The target is a Uma2 family endonuclease from an unclassified Quinella, possibly a single domain of the full protein. The site spans several strands, with neighbouring loops and helices, and mixes hydrophobic and charged side chains. The binder is a nanobody (VHH).

Target sequence: MATEIFRESYDDYEIIGGEKFMAPSADLWHNTVVINLISTIGVYAKERQLGFVFSDSLDVHFPDGNLFKPDFAFISAANSKIVIDNKHSTIHGVPDMVAEIFSRSTMKRDISVKKDIYERNGVKEYWMIDPWRESISVYLLRDGKFELDEIYFNYTDAELNDLTDAERAAVKFEVPVNVLDGFTVKIKNIFGWWLE

Starting nanobody: QVQLVESGGGLVQAGGSLTLSCVASGRTYRRYVLGWFRQAPGKEREFVAAIPWVVDHTNYADSVKGRFTISRDDAKNTVYLQMNSLKPEETAVYYCAATIVYSRPYRVDKYGYWGQGTQVTVSS

The two are predicted to dock like this:
């Protein structure tokens, strides 16, 4: 049984619209999805020197005063100026891509507020990940507005069998990472368990 | 397989308001986008509004923007269409429809499941 630690600072908080909020605790599945994003997108980007990938323990200070800890952030090589040559620092600027994985404590209003703030600050690609429904909603920034590009689902075999042949043919099993031109990830790898 | 049941149609005066409901059921309905379409006499079905089950990302026909609101209640498996400032030309049979193809939710040919329709009559 883990002892609850009293915290005297807000190092694990976010600032949303000028207010401080404690970062929500994640369950095993949430953490697994974060690791899967890093092990797919992050490894690809690192191997090809295309940018930097960070997880939810890193502060991202947006120019408008918002302070977020995105579950996943990608910063392209072209945007490397916001990743200073000091590994003991944080991010001050706008990542090219972020992903947020819904938690049990996440409310619809809070999701909408975060989406609007990412949009306003110029995040180019935003993934809203529902770990219970196993879906990924991909938003792309166009003319200052997020447009929902597509929704991807990790269909079970039973669900696939329930679809018509035409519907089944339209299912997409790979999710394009638009900030990494030509790269896709299999949705089963994002929502996969490692012990198979 | 998805099943859709509409309700809430009726007679309303021009300028009035009406709320339509669509109850969804079936194993996979939460993988779908629900759309509202309408068909006036002698006309083709036209797009009104759509919402996916997984996100609150709404789409509206230009003719209804600012007057109609699509929403959902996940606990009741229900999608609503709140129609305000109704016009006589909006008299039509309104249909709830479902598709797994999110892109271009305005296209009627993408929708594989349809309710039976509910009549909305807007009197001048």
């Amino acid at each position: 049984m883990a002892t609850e630690i009293f915290r005297e600072s807000y190092d694990d908080y976010e600032i949303i619209g000028g207010e401080k909020f404690m970062a929500p605790s994640a369950d095993l599945w949430h953490n697994t999805v974060v690791i899967n994003l890093i092990s797919t997108i992050g490894v690809y980007a690192k191997e090809r020197q295309l940018g930097f990938v960070f997880s939810d323990s890193l502060d991202v200070h947006f120019p408008d005063g918002n302070l977020f800890k995105p579950d996943f952030a990608f910063i392209s090589a072209a945007n490397s100026k916001i990743v200073i040559d000091n590994k003991h620092s944080t991010i001050h600027g706008v990542p090219d891509m972020v992903a947020e994985i819904f938690s049990r404590s996440t409310m619809k209003r809070d999701i909408s507020v975060k989406k609007d703030i990412y949009e306003r600050n110029g995040v180019k690609e935003y993934w809203m990940i529902d770990p219970w429904r196993e879906s990924i909603s991909v938003y792309l920034l166009r003319d200052g507005k997020f447009e929902l590009d597509e929704i991807y689902f990790n269909y079970t075999d039973a669900e696939l069998n329930d679809l018509t042949d035409a519907e089944r043919a339209a299912v997409k099993f790979e999710v394009p990472v638009n900030v990494l031109d030509g790269f896709t990830v299999k949705i089963k790898n994002i929502f996969g368990w490692w012990l198979e | 397989q998805v099943q859709l049941v509409e309700s809430g149609g009726g007679l309303v005066q021009a300028g009035g308001s009406l709320t339509l409901s669509c109850v969804a059921s079936g194993r996979t309905y939460r993988r779908y986008v629900l759309g509202w379409f309408r068909q006036a006499p002698g006309k083709e079905r036209e797009f009104v509004a759509a919402i996916p089950w997984v996100v609150d990302h709404t789409n509206y026909a230009d003719s209804v923007k600012g007057r109609f609101t699509i929403s959902r209640d996940d606990a009741k498996n229900t999608v609503y269409l709140q129609m305000n400032s109704l016009k006589p030309e909006e008299t039509a049979v309104y249909y709830c429809a479902a598709t797994i193809v999110y892109s271009r939710p305005y296209r009627v040919d993408k929708y594989g499941y349809w309710g039976q329709g509910t009549q909305v009559t807007v009197s001048s």

Numbering is sequential along each chain, not by an antibody scheme. The nanobody ends at position 124, so higher numbers always belong to the target. Every structure and binding effect here is computed, and none has been measured. Each mutant is built on the best design so far and compared with it.

## Mutant 1

What happens with Y32W in CDR1 and V101I in CDR3?

Result: The pair is predicted to be very harmful and is dropped. Originally, the nanobody's Tyr32 hydrogen-bonds to the target's Glu167, while Val101 grazes Ala170. The mutant cannot be placed reliably, so its contacts are unknown. Losing the tyrosine hydroxyl could matter, but neither edit is tested alone.

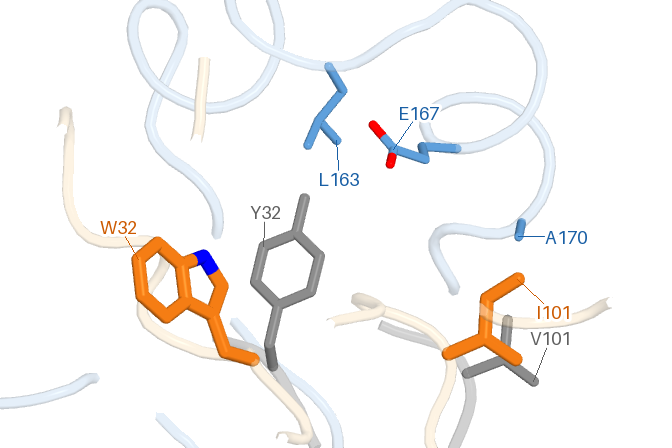
Y32W and V101I near the target's Leu163, Glu167 and Ala170, with old side chains gray, new ones orange and target residues blue. Only one of the repeated predictions is pictured each time, with dashes for its possible hydrogen bonds; the text counts only contacts that most of the models share.

## Mutant 2

How does V101L fare alone?

Result: It is predicted to be harmless but no gain, so valine stays. Leucine, like valine, only brushes the target's Ala170, which suggests the extra carbon finds little to bury. Elsewhere, the nanobody's Arg27 gains a salt bridge to Asp162 as Gln1 and Thr28 lose their hydrogen bonds to it.

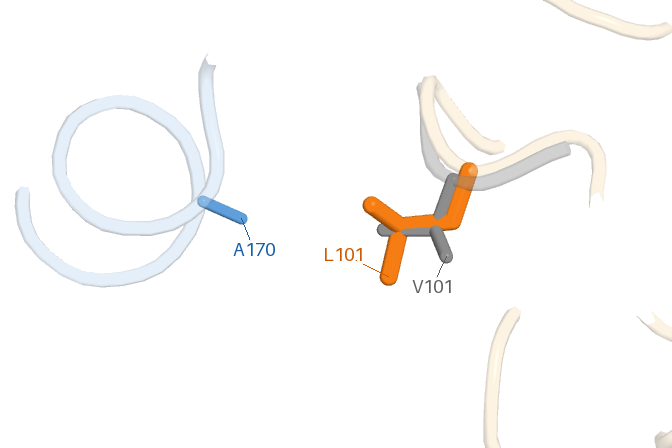
V101L beside the target's Ala170.

## Mutant 3

What follows from P52K in CDR2 with Y102I and Y113L in CDR3?

Result: Together they are predicted to be severely harmful, and none is kept. Pro52 rests on the target's Ile151, Tyr102 covers Leu148, Glu150 and Ile151, and Tyr113 skims Thr164 and Glu167. No trustworthy complex emerges afterwards. A charged lysine may suit hydrophobic Ile151 poorly, though any of the edits could be responsible.

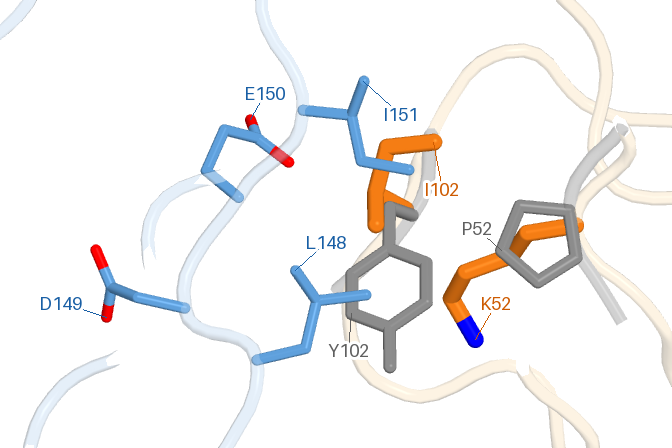
Y102I and P52K near the target's Leu148, Asp149, Glu150 and Ile151.

## Mutant 4

What does Y102E do?

Result: This edit is predicted to be neutral and is not adopted. Glutamate keeps tyrosine's contact with the target's Ile151 but gives up Leu148 and Glu150. The nanobody's Arg27 again pairs with Asp162, which might compensate, but the contacts do not clearly explain why an acid is tolerated so near Glu150.

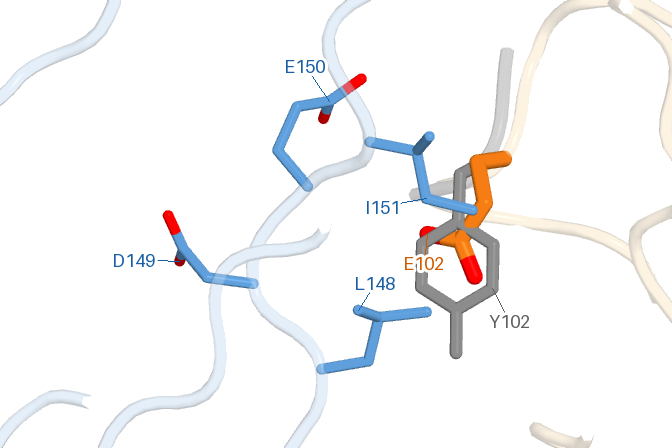
Y102E with the target's Leu148, Asp149, Glu150 and Ile151.

## Mutant 5

How do V54I and V55S affect CDR2?

Result: The combination is predicted to be harmful, so both valines remain. Val54 lies against the target's Arg133, Ile151 and Phe153, whereas isoleucine misses Ile151. Val55 lightly touches Met128, Ser137, Tyr139, Leu148 and Ile151, while serine reaches only Tyr139 and Ile151. Thinner hydrophobic cover over these strands is a plausible cause.

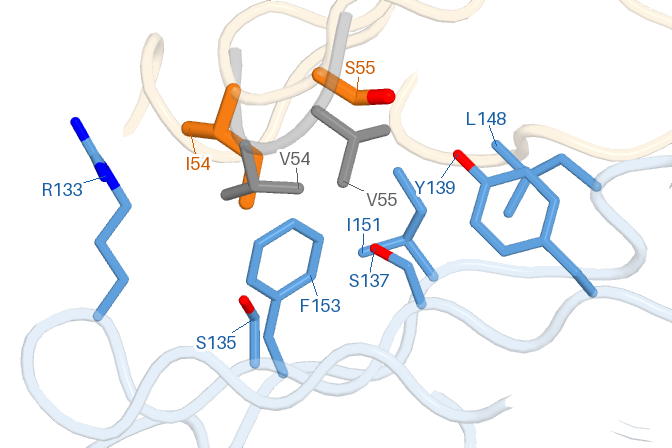
V54I and V55S among target residues including Arg133, Tyr139, Ile151 and Phe153.

## Mutant 6

What comes of V101N and Y102W in CDR3?

Result: The pair is predicted to be helpful and becomes the best design so far. Where valine grazed the target's Ala170, Asn101 hydrogen-bonds to its backbone. Trp102 retains tyrosine's packing against Leu148 and Ile151, hydrogen-bonds to the Leu148 backbone, and uses its own backbone to bond to Glu150. Tryptophan offers both a broad ring and an NH donor, which may suit an exposed strand, but the edits share the credit.

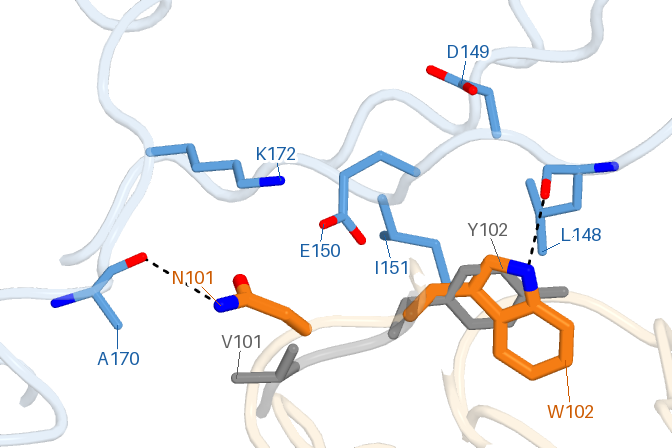
Y102W and V101N with target residues including Leu148, Glu150, Ile151 and Ala170.

## Mutant 7

What about T28H and R31G in CDR1, with V54T in CDR2?

Result: These edits are predicted to be harmful and are discarded. His28 loses threonine's contacts with the target's Glu159 and Asp162. Arg31 forms a salt bridge with Glu159, bonds to the Arg133 backbone and lies against Phe153 and Tyr155; glycine merely brushes those rings. Thr54 keeps Arg133 but leaves Ile151 and Phe153. New contacts from the nanobody's Tyr29 apparently cannot offset these losses.

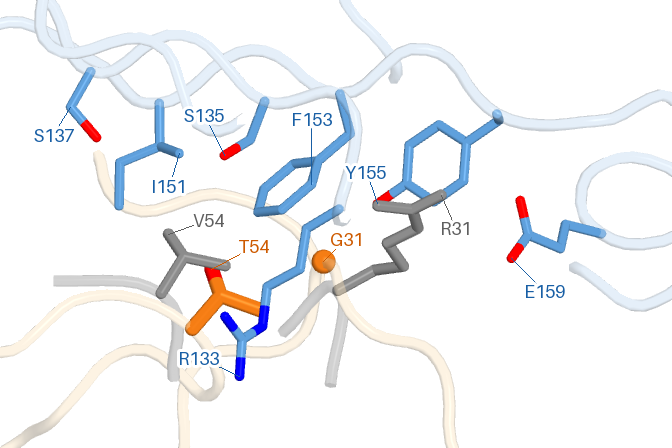
R31G and V54T near target residues including Arg133, Ile151, Phe153 and Glu159.

## Mutant 8

What is the effect of S103M in CDR3?

Result: Methionine is predicted to be harmful here, so serine stays. Serine sits lightly against the target's Glu150 and Lys172, while methionine only grazes Asp149. The neighbouring Trp102 loses its hydrogen bonds to Leu148 and Glu150, suggesting that the longer side chain nudges the loop off the strand.

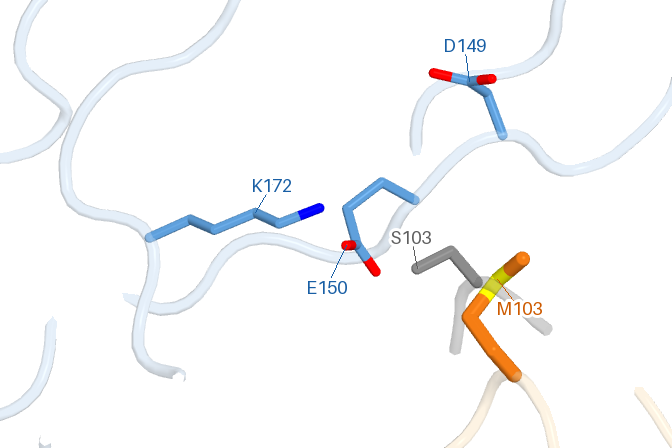
S103M beside the target's Asp149, Glu150 and Lys172.

## Mutant 9

How do R31Q, I100V and S103T fare together?

Result: The set is predicted to be harmful and is left behind. Gln31 still lies against the target's Phe153 and Tyr155, but trades the Glu159 salt bridge for a hydrogen bond and loses the Arg133 backbone. Shortening Ile100 to valine keeps Glu167 and gives up Ala170. Thr103 gains a hydrogen bond to Glu150, seemingly too little to compensate.

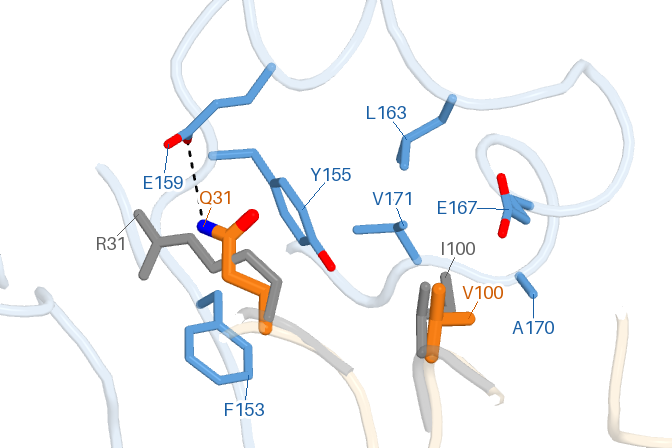
R31Q and I100V with target residues including Phe153, Glu159, Glu167 and Ala170.

## Mutant 10

What does R31G do on its own?

Result: Even alone, it is predicted to be harmful, and Arg31 is retained. Glycine loses the salt bridge to the target's Glu159 and most contact with Phe153 and Tyr155. The nanobody's Arg30 takes over the bond to the Arg133 backbone, so the missing packing and charge are likelier causes.

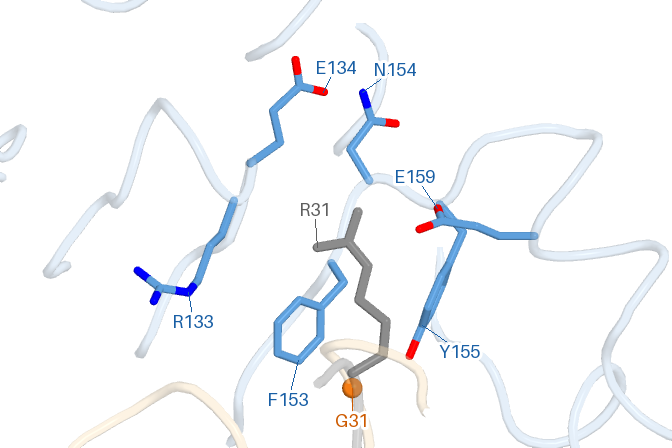
R31G near target residues including Arg133, Phe153, Tyr155 and Glu159.

## Mutant 11

What happens when R31H accompanies N101V?

Result: The pair is predicted to be harmless, without improvement, and is not carried forward. His31 keeps contact with the target's Phe153 and Tyr155 but lacks arginine's links to Glu159 and Arg133. Val101 loses the hydrogen bond to Ala170. Those polar contacts therefore look dispensable here, although opposing effects could be cancelling.

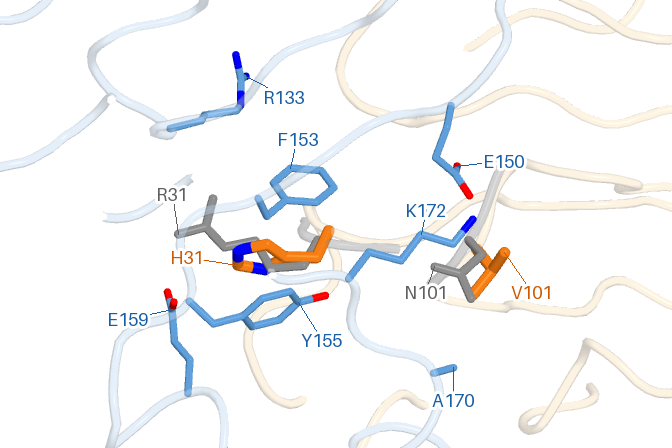
R31H and N101V with target residues including Phe153, Tyr155, Glu159 and Ala170.

## Mutant 12

What follows from R31Y in CDR1 and H57W in CDR2?

Result: This mutant's edits are predicted to be strongly harmful and are set aside. Tyr31 lies against the target's Phe153 and Tyr155, with a hydrogen bond to Glu159 replacing the salt bridge. Trp57 keeps histidine's contact with Leu148 but loses Tyr139, and the nanobody's Trp102 loses its bond to the Leu148 backbone. The larger ring at 57 may crowd this shared patch.

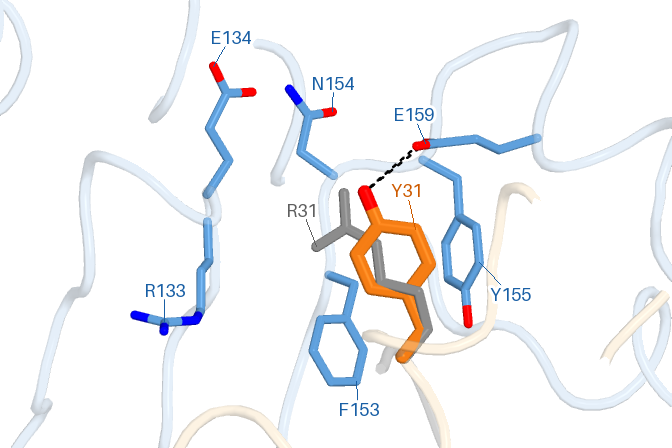
R31Y near target residues including Arg133, Phe153, Tyr155 and Glu159.

## Mutant 13

How does S103G fare in CDR3?

Result: Glycine is predicted to be helpful and joins the best design so far. It grazes the target's Asp149 and Glu150, where serine grazed Glu150 and Lys172. Such faint contacts do not explain the gain. Given methionine's outcome, removing the side chain may let the loop settle more comfortably against the strand.

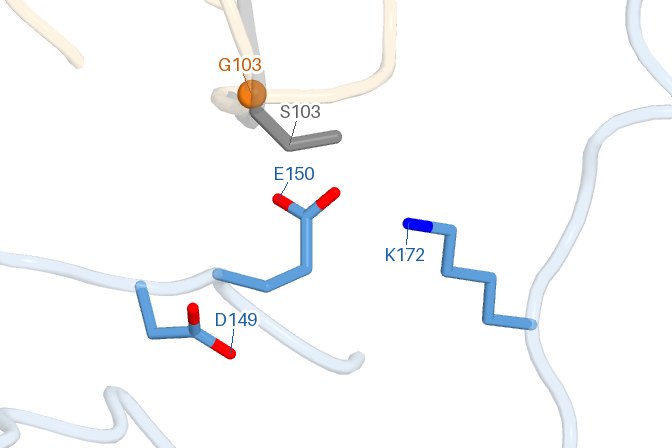
S103G beside the target's Asp149, Glu150 and Lys172.

## Mutant 14

What does R31Y do by itself?

Result: Tyrosine is predicted to be harmful and is not kept. It preserves contact with the target's Phe153 and Tyr155 and hydrogen-bonds to Glu159, but loses arginine's salt bridge and its bond to Arg133. The nanobody's Asp74 also parts from Arg133. Since histidine was tolerated in mutant 11, bulk may matter alongside charge. The steeper drop in mutant 12 hints that H57W added harm there.

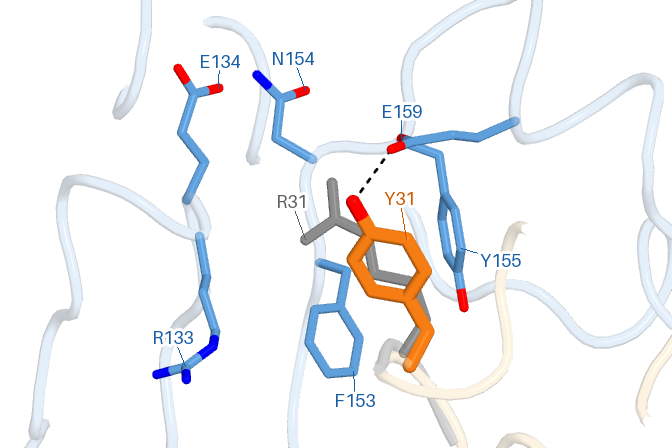
R31Y with target residues including Arg133, Phe153, Tyr155 and Glu159.

## Mutant 15

What comes of T28G and R31K in CDR1, with H57T in CDR2?

Result: Together they are predicted to be helpful, and all are kept. Gly28 gives up threonine's contact with the target's Glu159. Lys31 preserves the Glu159 salt bridge and the packing against Phe153 and Tyr155, though not the bond to Arg133. Thr57 touches Tyr139 and Leu148 as histidine did, and adds a hydrogen bond to Tyr139. That bond may contribute, but no edit is isolated.

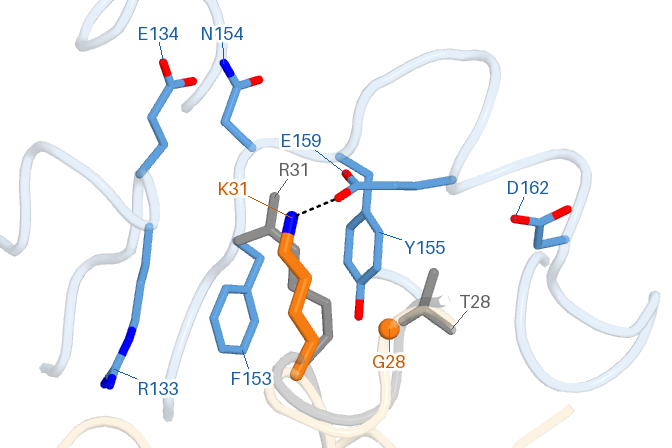
R31K and T28G near target residues including Phe153, Tyr155, Glu159 and Asp162.

## What this target wants

Mutant 15 is the best design overall, carrying T28G, R31K, H57T, V101N, Y102W and S103G. It is predicted to bind far better than the start, with a confidently modelled interface.

Final nanobody: QVQLVESGGGLVQAGGSLTLSCVASGRGYRKYVLGWFRQAPGKEREFVAAIPWVVDTTNYADSVKGRFTISRDDAKNTVYLQMNSLKPEETAVYYCAATINWGRPYRVDKYGYWGQGTQVTVSS

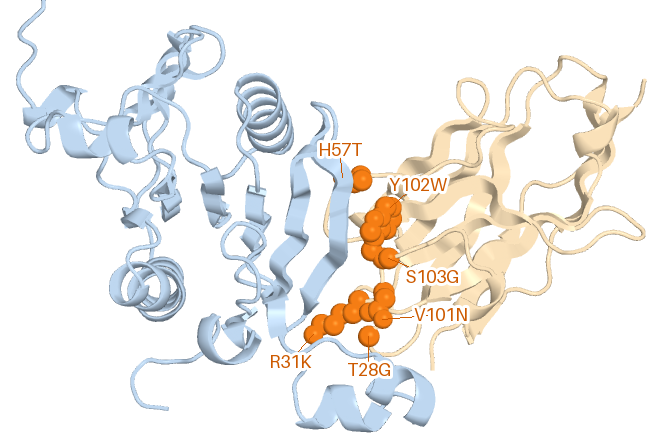
The whole final complex, with the target pale blue, the nanobody pale orange and side chains that differ from the start as orange spheres.

In CDR1, the predictions favor a slender, positive side chain at 31 that lies across the target's Phe153 and Tyr155 and reaches Glu159. Tyr32 bonds to Glu167, while position 28 needs no side chain in the final combination.

In CDR2, they favor compact hydrophobic residues, Pro52, Val54 and Val55, over the target's Ile151, Phe153 and Met128, with a small polar residue at 57 beside Tyr139. In CDR3, they favor Ile100 against Glu167 and Ala170, Asn101 near the Ala170 backbone, tryptophan at 102 along the strand from Leu148 to Ile151, and glycine at 103. Of the retained edits, only S103G is tested alone.

The predictions argue against glycine or tyrosine at 31 and methionine at 103. Less certainly, because these edits come in combinations, they discourage tryptophan at 32 or 57 and polar or charged replacements in the hydrophobic part of CDR2.